Nanobody swaps against a Flavobacteriaceae zinc-ribbon domain-containing protein

The surface this nanobody covers is a patch of β-strands and adjoining loops on a zinc-ribbon domain-containing protein from Flavobacteriaceae. All structures and binding effects described here come from computation, not experiment.

Target sequence, possibly a single domain: MIIYGARAVHLKSAQPKSIICPSCSTQGSSVISIYRKHAHIFWIPLFPITKNGISQCQHCKKVLEPKEMPEPIKREYINLKNDTKGPIWQFAGLGIIAALISWGIYTNIEDKKKESVYLQLPQMGDVYKYKVENGNYSTFKIVDVSQDSIFISPNEYEINKIGQVYTIDKPENYSEIVYGMSKTKVKEMYDSGEIYDIDRLE

Starting nanobody: EVQLVESGGGLVQAGGSLRLSCVASGITDNLDLAAWYRQPPGNERDWVATILVSRRLYADSVKGRFTVSRDNAKNTLYLQMNSLEPEDTATYYCWDNLNQIWGQGTLVTVSS

Here is the predicted structure of the unmutated complex.
Amino acid sequence: MIIYGARAVHLKSAQPKSIICPSCSTQGSSVISIYRKHAHIFWIPLFPITKNGISQCQHCKKVLEPKEMPEPIKREYINLKNDTKGPIWQFAGLGIIAALISWGIYTNIEDKKKESVYLQLPQMGDVYKYKVENGNYSTFKIVDVSQDSIFISPNEYEINKIGQVYTIDKPENYSEIVYGMSKTKVKEMYDSGEIYDIDRLE
Amino acid sequence: EVQLVESGGGLVQAGGSLRLSCVASGITDNLDLAAWYRQPPGNERDWVATILVSRRLYADSVKGRFTVSRDNAKNTLYLQMNSLEPEDTATYYCWDNLNQIWGQGTLVTVSS
């Protein structure tokens, strides 16, 4: 179940001495409070909505919304509201999302730099992850290299979920039959996205 | 056009040795990936050994007994078979991966 909604944060209160409660006629008993709602998901604030407020008489406990406030009370409410700034932390959820996206972009750039080096200087034991024509995913492993070619052992298994390809990358799954591929063909497959990842163990 | 011709097959007693040759003709490139396969009587063709640029690979059943080698000047692939067993009886084929070509095969018979 996804919990989504709005939550109010108290910002500021004032108790003007000159204000008379319209219900009980007690002077100076009305407290005006300003708050700002924010949207949230799983209680994490995403963005603020608007500032709002109420007044409550401390004598008779009458609560007034801004629509219900008499002119003297409403004037004090507007002054207090305009003087009140909302907390920046109501954007915390957006900040967290931006940080996660930025971190993901950074790690992807670093991975692509490493793969460029691996592609130019292939070594025995490198594992290439690639898309099969039927829409599944598989791997092949480099077993030898010449000046112009790589020699590979393909994985005998394929899997339909890209995130689970690591489960078929087992030594016993690779074919005893070795195939040759030109380095030019390998680069074309990488540039087209058919080869989408290159792993080298350290 | 590329052709592969195997030779060196014959009859040998168990525990004996034999050396097979595979001569490639019409090749303008090196034999960077070549292999030996064998087909026992009434069975499917099985992989035996592969020679690469810097590596040699063997099936578990022949490790330590068979050695694959290559003479690039003669475009010839060799298979040295030692400590032969009756189970090694088969027609032996060479295969050139680059040209996707099989030889015609040479029969090896190991008597008990």

Numbering runs sequentially along each chain, not by an antibody scheme. Every swap is in the binder, and each variant is compared with the parent sequence, the best design up to that point.

1. Does D32N + L52E + S54P + L57P improve affinity for the target? Prediction: No, affinity drops. The swaps remove a charge from CDR1 and put an acid and two prolines into CDR2. Neither design docks convincingly, so contacts cannot explain the drop.

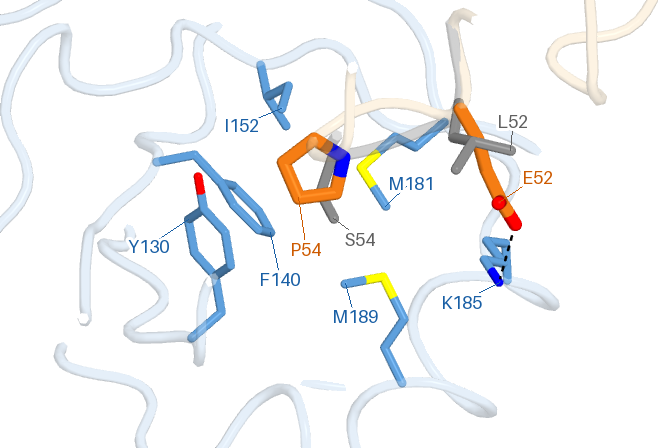
S54P and L52E near target Y130, F140 and M181, with the parent laid onto the variant's pose (old side chains gray, new ones orange, target residues blue). Here and below, any dashes link polar atoms that lie close in one sampled model; some don't hold up in repeat predictions, and the text doesn't count them.

2. Is D32R + L33F + S54Y + L57E favourable or unfavourable for binding? Prediction: Unfavourable. CDR1 and CDR2 take on aromatic bulk and altered charges, but there is still no reliable pose to interpret.

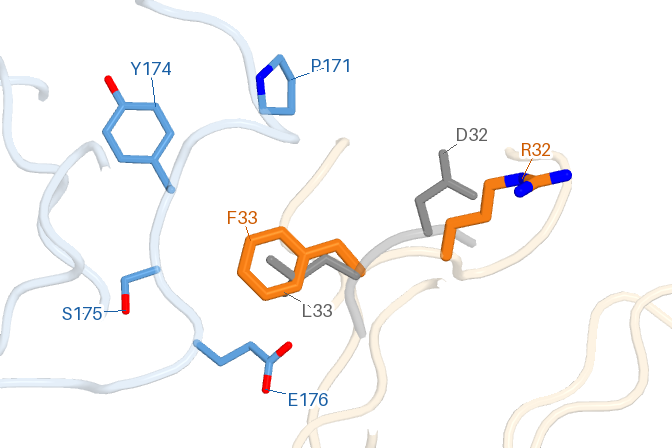
L33F and D32R near target Y174, S175 and E176, with the parent laid onto the variant's pose.

3. Is binding lost with L52I? Prediction: Yes, binding declines. This CDR2 swap only moves a branch closer to the backbone. With both poses uncertain, the cause is unclear.

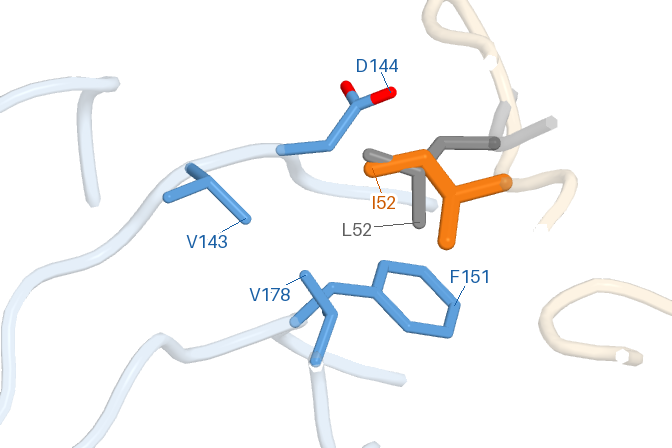
L52I beside target V143, D144, F151 and V178.

4. Does V53P improve affinity? Prediction: Yes, affinity improves greatly. The binder now adopts a credible pose, with P53 of CDR2 against target D144 and F151. Proline restricts the backbone, so it may hold the loop in a shape that fits these strands. This variant becomes the parent sequence.

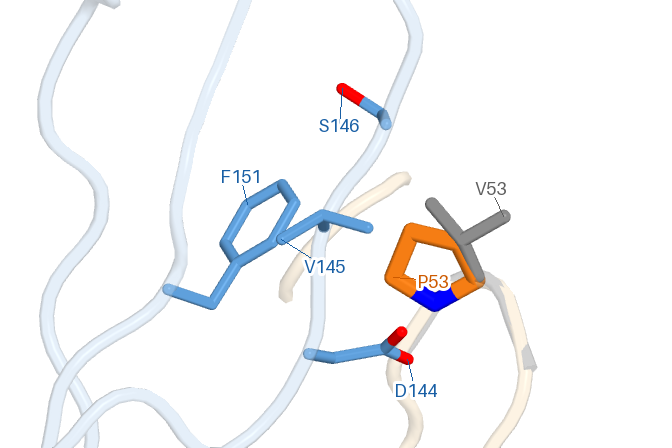
V53P beside target D144, V145, S146 and F151.

5. Is L33I favourable or unfavourable? Prediction: Strongly unfavourable. L33 in CDR1 rests against target F151, V178 and Y179, whereas the variant has no dependable pose. The two side chains are equal in size, which suggests that isoleucine's β-branched shape fits poorly here.

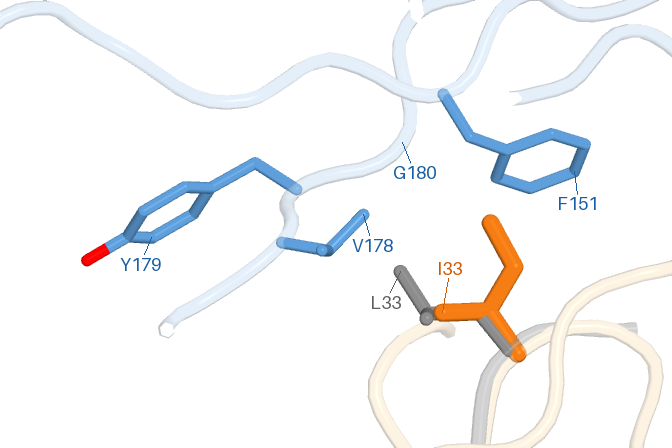
L33I near target F151, V178 and Y179, with the variant laid onto the parent's pose.

6. Is binding lost with D32L + L33M + S54A + R55K? Prediction: Yes, binding declines sharply, and the pose becomes uncertain. In the parent sequence, D32 and L33 touch target F151, while S54 and R55 hydrogen-bond to target D144. Alanine lacks serine's bonding hydroxyl, a plausible cost, although any of the swaps could contribute.

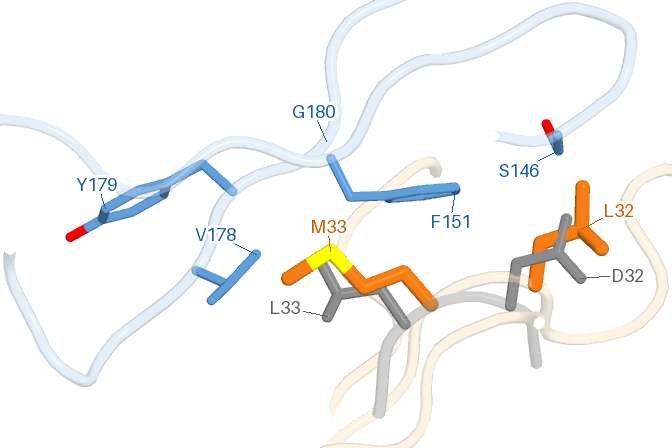
L33M and D32L beside target S146, F151 and V178.

7. Does L33G + S54T + L57R + N99D raise affinity? Prediction: Yes, affinity improves. Binder L57 only grazes target V178, but R57 lies against V143 and V178 and hydrogen-bonds to the E176 backbone. Binder T54 keeps serine's bonds to target D144 and adds packing, R55 gains a salt bridge to that aspartate, and P53 reaches target V145 and S146. G33 gives up most of leucine's contact, and D99 in CDR3, like N99, makes no lasting contact. A closer CDR2 fit may outweigh the lost CDR1 packing. All four swaps carry forward.

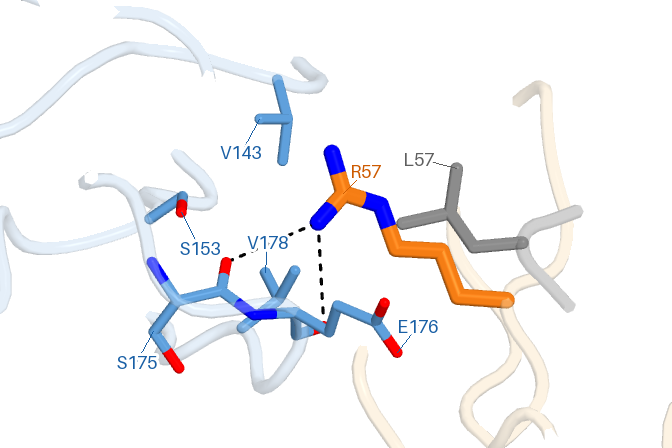
L57R beside target V143, E176 and V178.

8. Is G33L + P53R + R55K + A59L favourable or unfavourable? Prediction: Strongly unfavourable. The variant no longer docks reliably. It replaces both the proline lying against target D144 and F151 and the arginine paired with D144. Losing proline's rigidity is a likely factor, though it is not tested alone here.

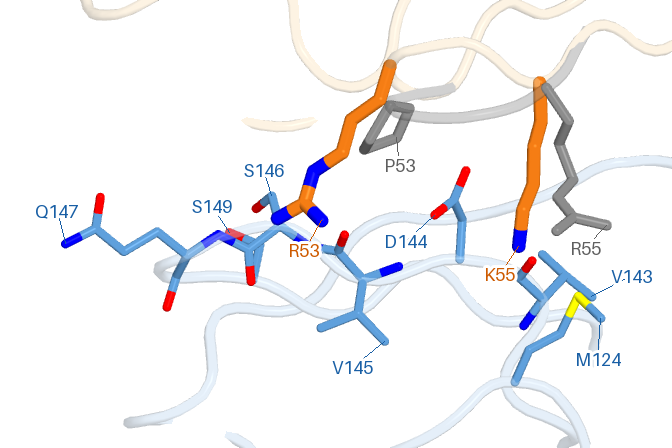
P53R and R55K near target M124, D144 and S146, with the variant laid onto the parent's pose.

9. Is binding lost with A34M + R55Q + R56T? Prediction: No, it is gained. Q55 keeps the hydrogen bond to the target's V143 backbone but gives up arginine's contact with M124 and salt bridge to D144. Binder positions 34 and 56 make no steady contact before or after. In CDR3, L98 gains target M181, while N97 loses a bond to the target's V178 backbone. These mixed changes do not clearly explain the gain. The variant becomes the parent sequence.

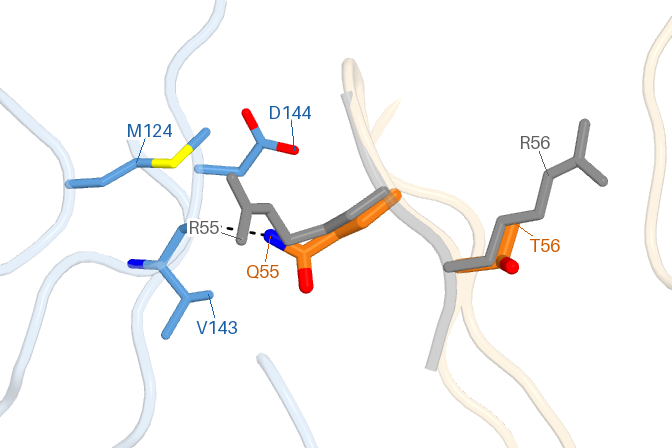
R55Q and R56T with target M124, V143 and D144.

10. Does P53H improve affinity? Prediction: No, affinity drops. H53 touches target V145 and S146 and makes a backbone hydrogen bond to D144, but loses proline's packing against D144 and F151. The new bond apparently cannot replace the fit of that compact, rigid ring.

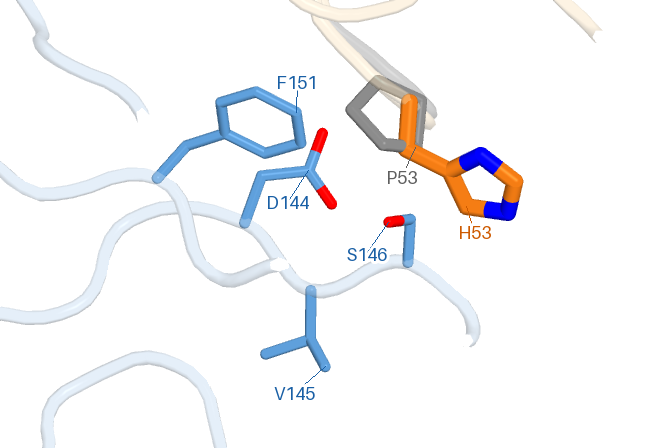
P53H beside target D144, V145, S146 and F151.

11. Is G33L + P53V + T54S favourable or unfavourable? Prediction: Unfavourable. L33 regains target F151, V178 and Y179, and binder D32 hydrogen-bonds to target S146. However, V53 loses target F151, S54 bonds to D144 without packing against it, and binder L98 loses target M181. Since valine also does worse than proline in variant 4, P53V is a reasonable suspect.

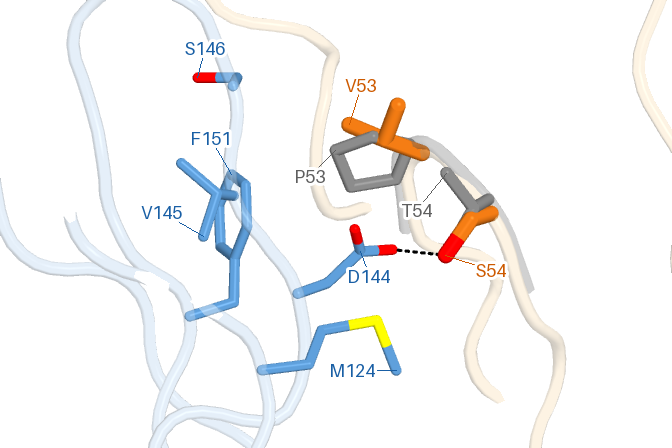
P53V and T54S beside target D144, S146 and F151.

12. Is binding lost with L98F? Prediction: No, it is preserved. Either CDR3 side chain covers target S149, F151, G180 and M181. This patch seems to accept a larger hydrophobic group without rewarding it, and the parent sequence keeps leucine.

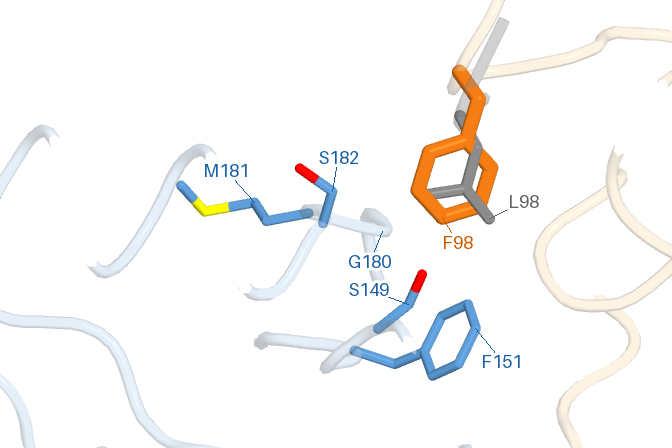
L98F beside target S149, F151, G180 and M181.

13. Does L31G + M34I + T54S + R57Y raise affinity? Prediction: No, affinity drops steeply. Y57 retains target V178 but loses V143, which the flexible arginine reaches. S54 keeps the bonds to target D144, and binder positions 31 and 34 stay out of steady contact. The lost packing may matter, as may a CDR1 loosened by glycine.

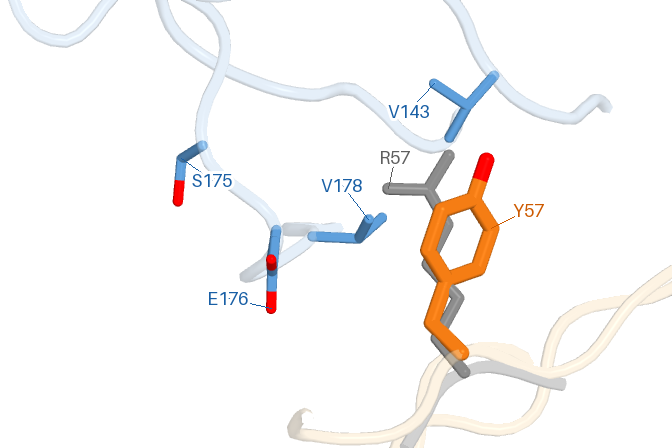
R57Y beside target V143, E176 and V178.

14. Is P53K + Q55L + L98K favourable or unfavourable? Prediction: Strongly unfavourable, with no trustworthy pose. Lysines replace nonpolar residues that sit against target F151, where burying charge is probably costly. Leucine also lacks the amide with which Q55 bonds to the target's V143 backbone.

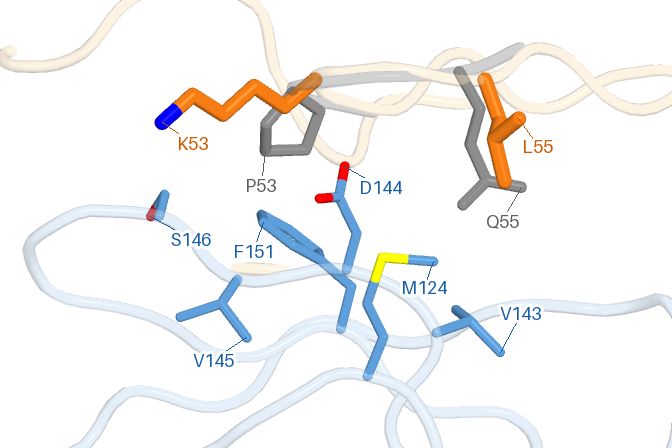
P53K and Q55L with target V143, D144 and F151.

15. Is binding lost with G33M + R57L + N97L? Prediction: Yes, binding declines sharply. M33 meets target F151 as binder D32 loses it. L57 leaves target V143 and only brushes V178. L97 trades target Y179 for F151 and V178, and bonds to the G180 backbone through its own backbone instead of a side chain. The new hydrophobic contacts seem not to repay these losses.

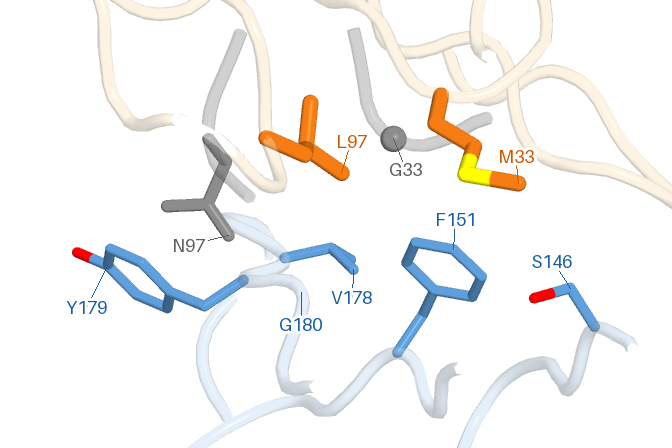
N97L and G33M beside target F151, V178, Y179 and G180.

16. Does G33S + Q55I + R57Y + N97K improve affinity? Prediction: No, affinity drops greatly, and the binder's placement becomes uncertain. The swaps remove the amides that bond to the target backbone at V143 and G180, along with the arginine spanning target V143 and V178. Their separate effects cannot be told apart.

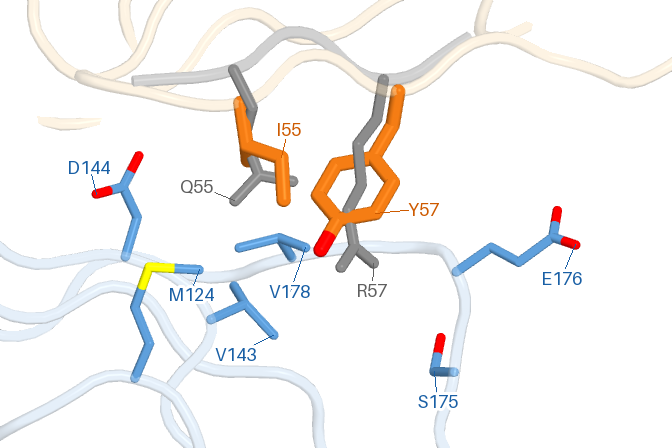
R57Y and Q55I with target V143, D144 and V178.

17. Is G33R favourable or unfavourable? Prediction: Unfavourable. Arginine leans on target F151, which glycine hardly reaches, and binder N97 gains a bond to the target's V178 backbone. Yet binder D32 loses F151, as it does alongside M33. A long side chain here may disturb the seating of CDR1.

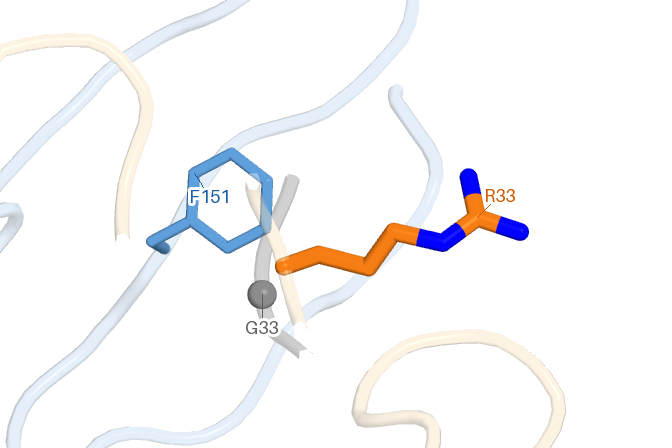
G33R beside target F151.

18. Is binding lost with D29H + M34I + T54S + D99E? Prediction: No, it is about the same. H29 removes a negative charge near target D148, while binder L98 loses target F151, so small effects may cancel. S54 preserves the bonds to target D144, and binder I34 and E99 make no lasting contact. The parent sequence stands. Tolerance of M34I and T54S here points toward R57Y or L31G as the trouble in variant 13.

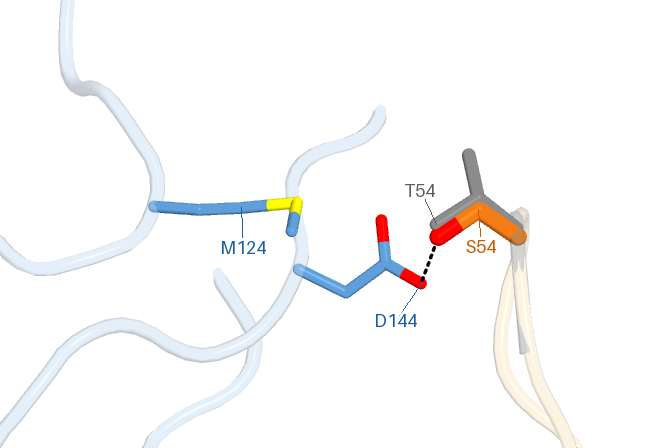
T54S beside target M124 and D144.

The best design overall is variant 9, carrying L33G + A34M + V53P + S54T + R55Q + R56T + L57R + N99D. It is predicted to bind far better than the starting nanobody, with moderate confidence in the modelled interface.

Final sequence: EVQLVESGGGLVQAGGSLRLSCVASGITDNLDGMAWYRQPPGNERDWVATILPTQTRYADSVKGRFTVSRDNAKNTLYLQMNSLEPEDTATYYCWDNLDQIWGQGTLVTVSS

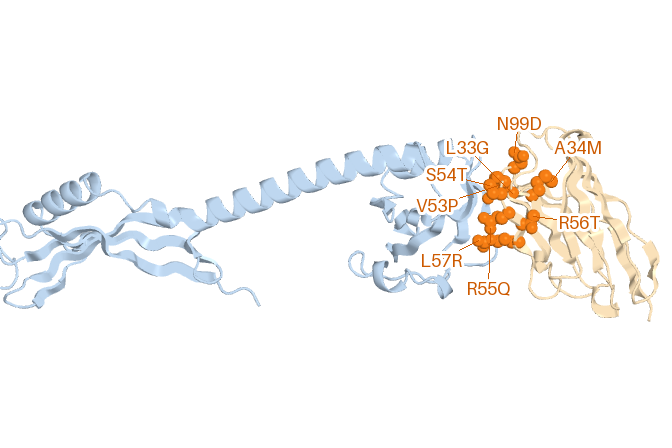
The final complex, with the target pale blue, the binder pale orange and side chains that differ from the start as orange spheres.

The predictions favour a binder whose CDR2 fits closely over target V143, D144, F151 and V178. Proline at binder position 53 has the clearest support. Around it, the favoured residues are leucine at 52, threonine or serine at 54 to bond with D144, a hydrogen-bonding side chain such as glutamine at 55, and arginine at 57. The evidence for 54, 55 and 57 comes only from combined swaps.

In CDR3, the models favour keeping N97 against the target's G180 backbone, with leucine or phenylalanine at 98 over F151 and M181. In CDR1 they favour glycine at 33, with binder D32 resting on target F151. Framework W47 also packs against target E176 and I177, but is never varied. Swaps to avoid are those that replace P53 or put a long side chain in place of G33 and, less certainly, those that remove R57, strip the polar groups from 54, 55 or 97, or put a charge at 98.